The starting design was a minibinder of 89 residues that laid its second and third helices against a helical face of its target, the cellobiose-specific phosphotransferase system component IIA from Halobacteroidaceae. All the structures here were computed, so every effect on binding should be read as a prediction, not a measurement.

Target sequence: MSQQVNLNKVAFNITLHGGNAKDLAHDALKAAKEGNNERAENLLEEAREEFNKGHEVQSQAMKQDDKEDKVYTNMLLAHAMDHLMAAKSEMVLIEELIELHQKVEG

Starting design: SLRAEFEAQARALVAEIRAEVAELIKGLISPEDRRDVTRSVGRGASDYPDSLPAVNGGPLTEQEKRDTKEFAKEAALEQVADIKRRRAQ

In silico complex, binder last:
Amino acid sequence: MSQQVNLNKVAFNITLHGGNAKDLAHDALKAAKEGNNERAENLLEEAREEFNKGHEVQSQAMKQDDKEDKVYTNMLLAHAMDHLMAAKSEMVLIEELIELHQKVEG
Amino acid sequence: SLRAEFEAQARALVAEIRAEVAELIKGLISPEDRRDVTRSVGRGASDYPDSLPAVNGGPLTEQEKRDTKEFAKEAALEQVADIKRRRAQ
């Protein structure tokens, strides 16, 4: 075991970034409903950045973790990754809702 | 009930994390940025235990609570560093 990645810390960070992305996307939708399209777009960009950070944490952990494979740790990481993907799906839907709202409001 | 006890423990842990992180980063960044970091870390701490019951099937151990606090404090300091880099450019 030449290197040891703390997969619990990785799972925490993936979950944190997923939650941030989801919160920012919901804030963006609220801003769009209030007519502040510039703020809505800025918040969407921040949401994308947070999602990307979560994905980067996941990718780096996968490159490092081929020496020790425990069922418990893999399950915790899998649940964290599912949380991140659910946040991504929610962001995509929110982006479509904002786009439609902007076209109607014009 | 056992569910109610778990939720109370999780809420108490998140409240402790918010307070400890806010004090840890006090004076390092603006009050507005401090509130944003504290909210981010508190949400992460709240969401992380949701993943643990799916795996552990029970309430948090004392070690898990300590680990979660450590992870939250590290994440907060990383966010502070990111904020300082952006504002220095």
């Amino acid at each position: 075991m030449s290197q040891q990645v703390n997969l619990n810390k990785v799972a925490f960070n993936i979950t944190l970034h997923g939650g941030n992305a989801k919160d920012l996307a919901h804030d963006a939708l609220k801003a769009a409903k209030e007519g502040n399209n510039e703020r809505a777009e800025n918040l969407l960009e921040e949401a994308r950045e947070e999602f990307n950070k979560g994905h980067e944490v996941q990718s780096q952990a996968m490159k490092q973790d081929d020496k020790e494979d425990k069922v418990y740790t893999n399950m915790l990481l899998a649940h964290a990754m599912d949380h991140l993907m659910a946040a991504k799906s929610e962001m995509v839907l929110i982006e479509e809702l904002i786009e439609l709202h902007q076209k109607v409001e014009g | 009930s056992l569910r109610a006890e778990f939720e109370a423990q999780a809420r108490a842990l998140v409240a402790e994390i918010r307070a400890e992180v806010a004090e840890l980063i006090k004076g390092l960044i603006s009050p507005e940025d401090r509130r944003d970091v504290t909210r981010s870390v508190g949400r992460g701490a709240s969401d992380y235990p949701d993943s643990l019951p799916a795996v552990n099937g029970g309430p948090l151990t004392e070690q898990e609570k300590r680990d979660t606090k450590e992870f939250a404090k590290e994440a907060a300091l990383e966010q502070v560093a990111d904020i300082k880099r952006r504002r220095a450019q």

On the binder's second helix, S40 hydrogen-bonded to target N20, and R43 formed a salt bridge with target D23. Further along, binder Y48 rested on target A11 and F12, while binder L52 and V55 covered target L76. From the third helix, F71 lay against target N8, K9 and F12, and E74 paired with target K9. Every change below was made to the binder, and the starting design served as the first running best.

The first design combined G44Y and Q79K. G44 had grazed target F12, T15 and L16, and Q79 had grazed target L16 and N20. The predicted effect on affinity was strongly detrimental, and no reliable binding arrangement emerged. A glycine so near the target may leave no room for a ring, although the lysine could also have been responsible.

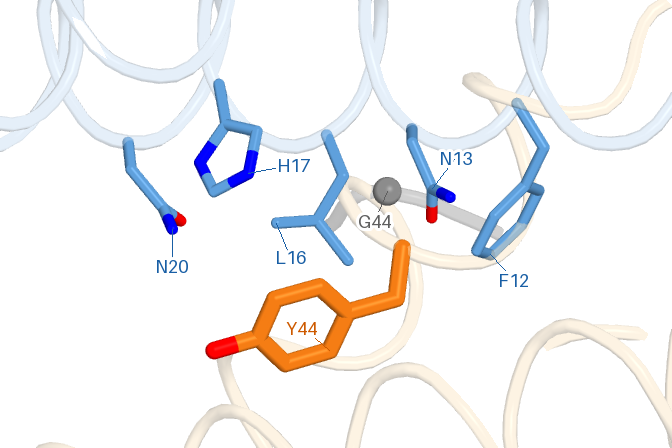
G44Y overlaid on the earlier pose near target F12, L16 and N20, with the old side chain gray, the new one orange and target residues blue. Throughout, dashed lines are the polar contacts of just the one model drawn; some don't hold up in repeat predictions, and the text doesn't count them.

Next came R43M and N56D. R43 had touched target G19 and paired with D23, close to the like charge of K22; N56 had no lasting contact. Modelled with the target, the variant was seemingly a far weaker binder, with an uncertain placement. Methionine cannot form a salt bridge, which plausibly outweighed any relief from repulsion.

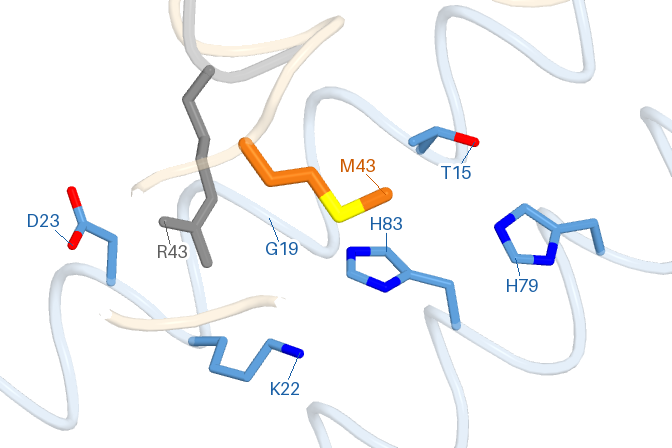
R43M beside target G19, K22 and D23.

S51A and Q79E altered two marginal contacts: S51 had brushed target L76 and H79, and binder Q79 had brushed target L16 and N20. Carrying both, the binder was predicted to bind far worse than the running best and found no settled position. Such faint original contacts do not explain so large a loss.

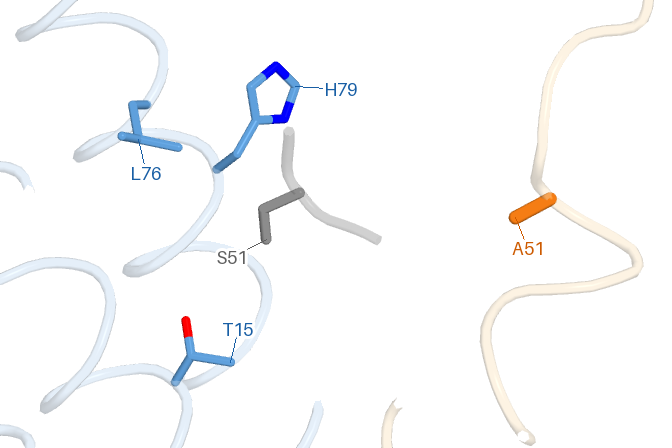
S51A overlaid on the earlier pose near target T15, L76 and H79.

S51W put a large ring at that same lightly touching serine, while F71H replaced the phenylalanine lying on target N8, K9 and F12. This variant was expected to lose much of its affinity, and its pose was unreliable. Tryptophan may have been too bulky at 51, or histidine too polar to cover target F12.

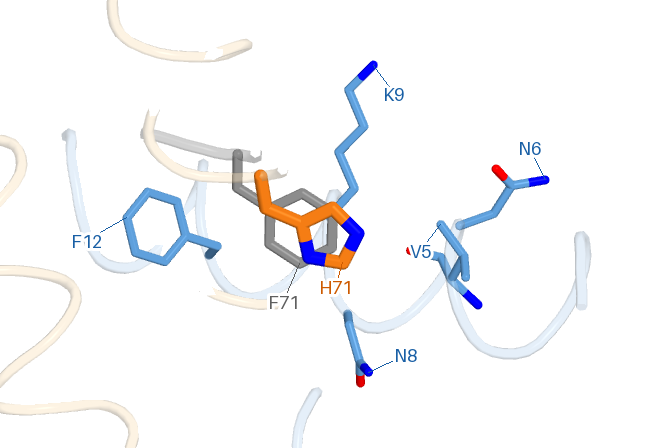
F71H beside target N8, K9 and F12.

The following design paired D47W with F71W. D47 had touched target H83, and F71 had covered target N8, K9 and F12. Put simply, the pair made the modelled binder stick more tightly, and it became the running best. W71 kept the phenylalanine's partners. W47 reached across target G19, K22 and H83 and hydrogen-bonded to D23, while binder R43 no longer sat near target K22. Tryptophan offers a broad surface and a hydrogen-bond donor, which probably suited this partly polar patch, though neither change was tested alone.

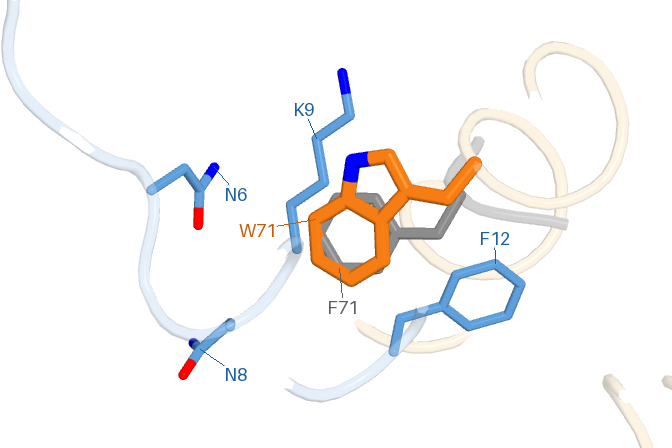
F71W beside target N8, K9 and F12.

G44T and E74Y were made on this new background, where the G44 backbone hydrogen-bonded to target N20 and E74 paired with target K9. They rendered the binder less sticky in the prediction. T44 touched target F12, T15 and L16, but Y74 found no steady partner. Binder W47 moved from target H83 toward L76, H79 and A80, and binder T68 lost target F12. The added contacts apparently could not repay the missing salt bridge and the disturbed fit.

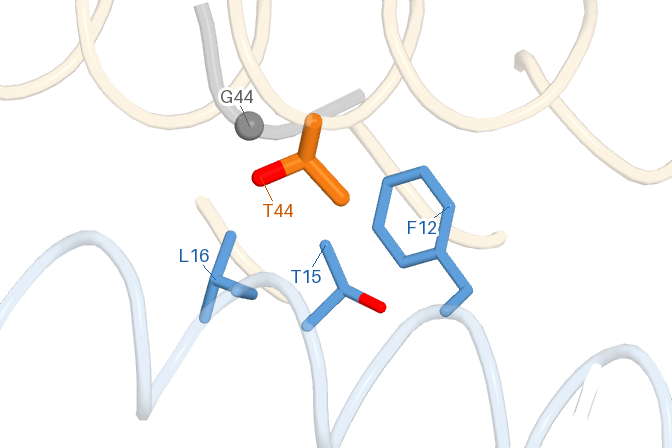
G44T near target F12, T15 and L16, with the old binder overlaid on the new pose.

R43D and A45Q followed. In the running best, R43 formed a salt bridge with target D27, and A45 nestled against target F12. The computed effect on affinity was severely detrimental, leaving no trustworthy pose. Aspartate would bring negative charge toward target D23 and D27, and glutamine might crowd F12; either could have hurt.

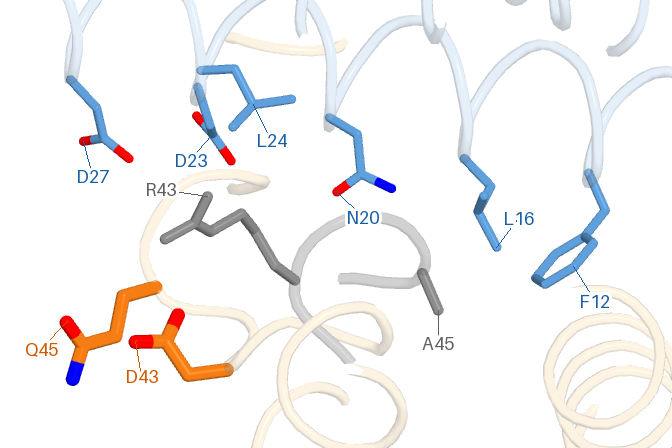
R43D and A45Q overlaid on the earlier pose near target F12, D23 and D27.

A45L enlarged the alanine on target F12, and S51D replaced a serine that now hydrogen-bonded to target H79. In the modelled complex, this was seemingly a weaker binder. L45 still met F12, and D51 kept the bond to H79 while also lying against it. However, binder Y48 lost target F12 and L76, binder L52 lost L76, and binder R43 again approached target K22. The cost seems to have fallen on the neighbours of the changed residues.

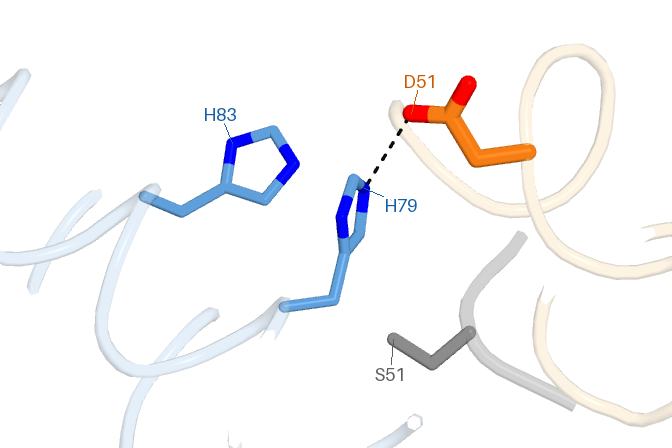
S51D near target H79 and H83, with the old binder overlaid on the new pose.

A45L was then combined with E74Q, altering the residues that met target F12 and K9, respectively. With these changes, the binder was predicted to bind worse than the running best. L45 stayed on F12, but Q74 held no steady contact and the pose shifted, taking binder W47 from target H83 toward N8 and A11. Binder Y48 again lost target F12 and L76. Seeing that loss in both A45L designs suggests that leucine displaced the tyrosine.

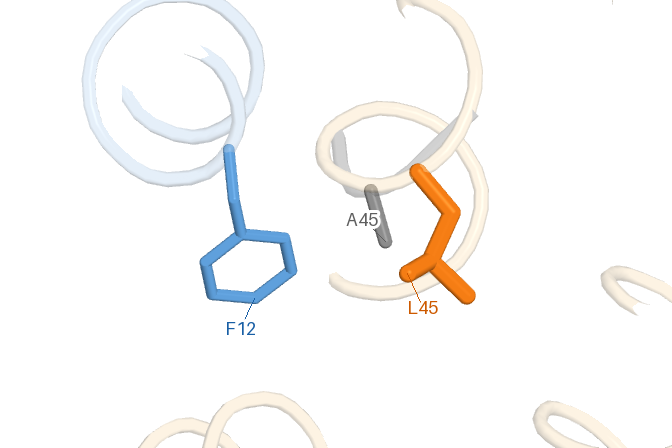
A45L near target F12, with the old binder overlaid on the new pose.

Another design carried W47L and A72L. W47 had spanned target G19, K22 and H83 and bonded to D23, whereas A72 had only skimmed target F12. The variant was expected to lose affinity heavily, and it could not be placed with confidence. Leucine lacks tryptophan's reach and donor group, and extra bulk at 72 may have added crowding.

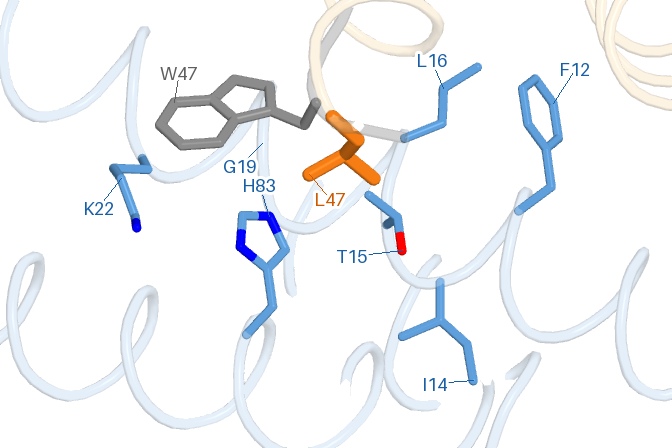
W47L overlaid on the earlier pose near target G19, K22 and H83.

Y48G came with A75I. Y48 had lain among target A11, F12, T15 and L76, while A75 had lightly met target L16. In plain terms, the binder was predicted to stick far less tightly, with no dependable pose. Glycine probably emptied a central hydrophobic contact and may have loosened the helix, though isoleucine's share is unknown.

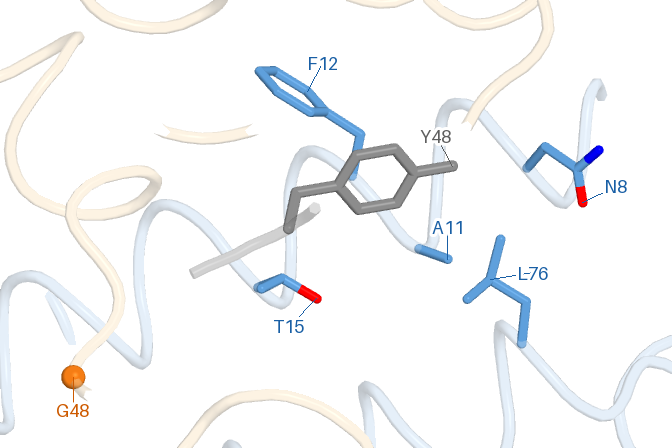
Y48G overlaid on the earlier pose near target A11, F12, T15 and L76.

E74K and A75E changed adjacent residues, the glutamate paired with target K9 and the alanine beside target L16. They left the modelled binder much less sticky and its position unresolved. A lysine at 74 would be expected to repel K9, while a glutamate at 75 would put charge against a hydrophobic side chain.

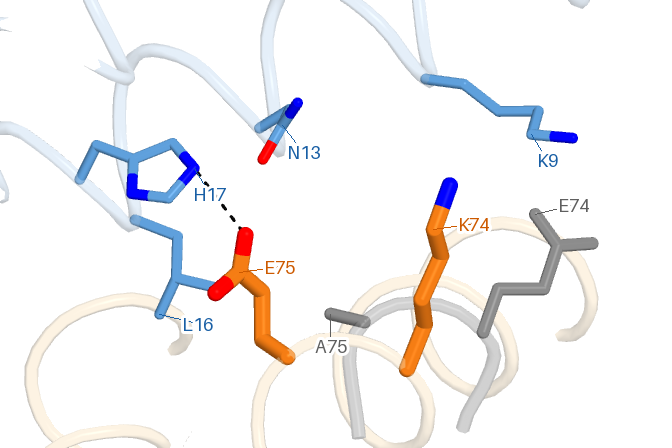
E74K and A75E near target K9, N13 and L16.

N56Y and Q79Y replaced two residues with no steady target contact in the running best. The predicted effect on affinity was beneficial, and both were carried forward. Y56 settled against target L76. Y79 lay against target L16, H17 and E50 and hydrogen-bonded to H17, N20 and E50. A ring tipped with a hydroxyl plausibly suited this site, where a leucine borders polar side chains, although the credit belongs to the pair.

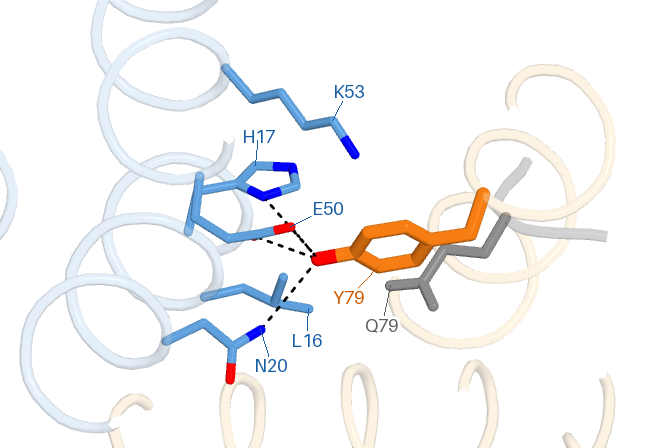
Q79Y beside target L16, H17, N20 and E50.

A75G and Y79Q came next, trimming an alanine that skimmed target N13 and L16 and withdrawing the tyrosine from target L16, H17, N20 and E50. As modelled, the variant was seemingly a far weaker binder. G75 had no steady contact, and Q79 kept only a hydrogen bond to N20. Binder R43 also lost its salt bridge with target D27, and binder G44 its bond to N20. This supported a role for the tyrosine, though glycine may also have destabilized the helix.

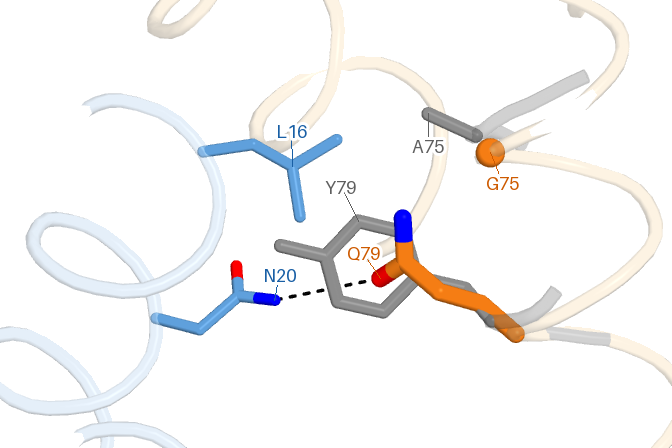
Y79Q and A75G near target L16 and N20, with the old binder overlaid on the new pose.

S51P and Y79N replaced the serine bonded to target H79 and that same binder tyrosine. Carrying them, the binder was computed to bind far worse than the running best, without a credible pose. Proline tends to disrupt helices, and asparagine was probably too short to do the tyrosine's work.

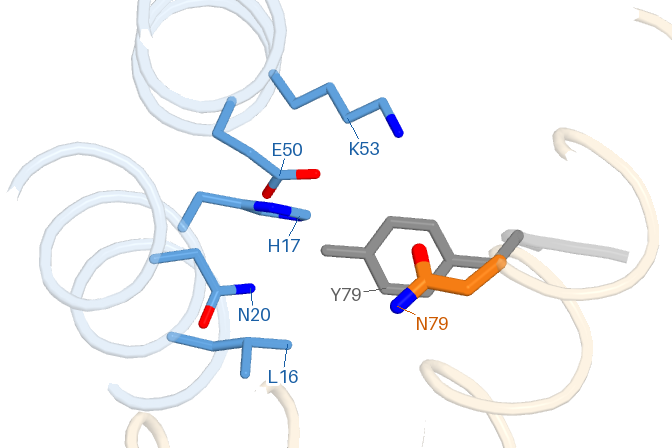
Y79N near target L16, H17, N20 and E50.

R43Y was tried with Y56D. R43 now formed salt bridges with both target D23 and D27, and Y56 rested on target L76. The variant was predicted to lose a great deal of affinity. Y43 merely brushed target N20 and D23, D56 had no lasting partner, and binder W47 lost its hold on D23. Giving up both charge pairing and hydrophobic cover likely explains the decline.

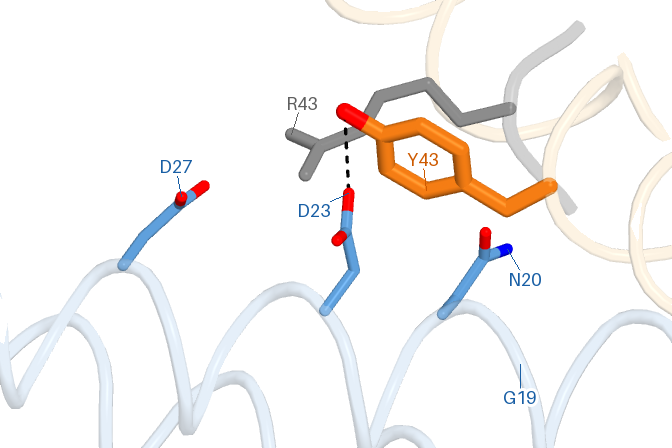
R43Y beside target N20, D23 and D27.

E32D shortened a residue with no steady target contact, and L52F replaced a leucine lying on target L76. Simply put, the binder was expected to stick more tightly, and it became the running best. D32 made no steady contact either, while F52 remained on L76. Binder R43 traded its salt bridge with target D23 for a hydrogen bond to N20 and contact with L24. The larger ring may have covered L76 more fully, but the contacts do not settle the reason.

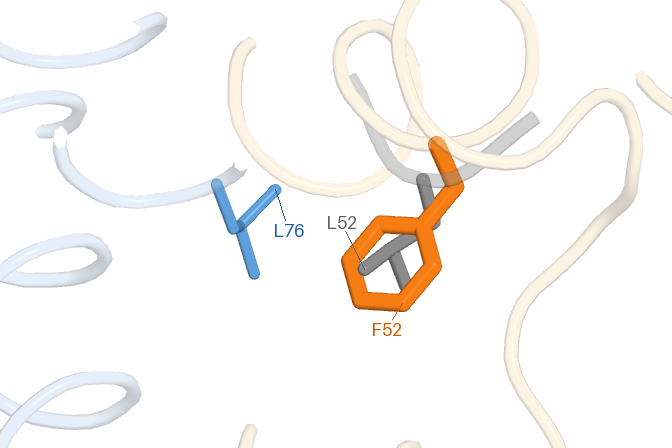
L52F beside target L76.

That design was the best overall, carrying E32D, D47W, L52F, N56Y, F71W and Q79Y. It was predicted to bind far better than the start, with a confidently modelled interface. At its edge, binder D82 paired with target K53, and binder R86 paired with target E49 despite lying near K53.

Final design: SLRAEFEAQARALVAEIRAEVAELIKGLISPDDRRDVTRSVGRGASWYPDSFPAVYGGPLTEQEKRDTKEWAKEAALEYVADIKRRRAQ

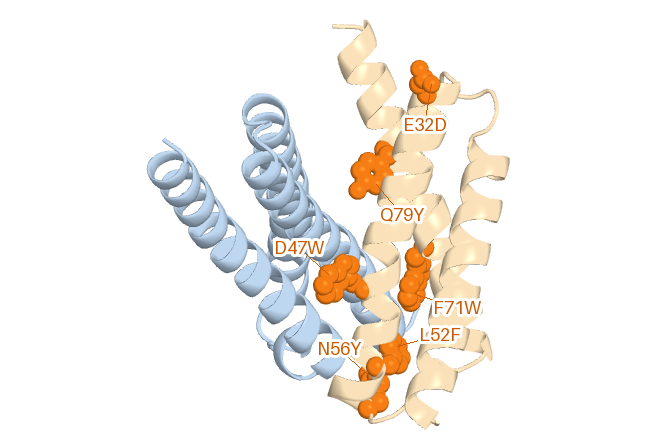
The whole final complex, with the target pale blue, the binder pale orange and side chains that differ from the start as orange spheres.

For this target, the predictions favor aromatic cover over two hydrophobic spots. Binder Y48 and W71 met target F12, while binder Y48, F52, V55 and Y56 gathered around target L76. Where the surface turns polar, they favor rings that can also hydrogen-bond: tryptophan at binder 47 for target G19 through D23, and tyrosine at binder 79 for target L16, H17, N20 and E50. They also favor glutamate at binder 74, opposite target K9, and arginine at binder 43, near target N20, D23 and D27, although that arginine's partners varied.

The predictions favor keeping the binder's close-fitting positions small, with glycine at 44, alanine at 45, 72 and 75, and serine at 51. They argue against crowding those sites, stripping away the large rings, facing target charges with like charges, or introducing proline or new glycines into the contact helices. Because every design changed two residues together, these preferences remain inferences, firmest where different pairings pointed the same way.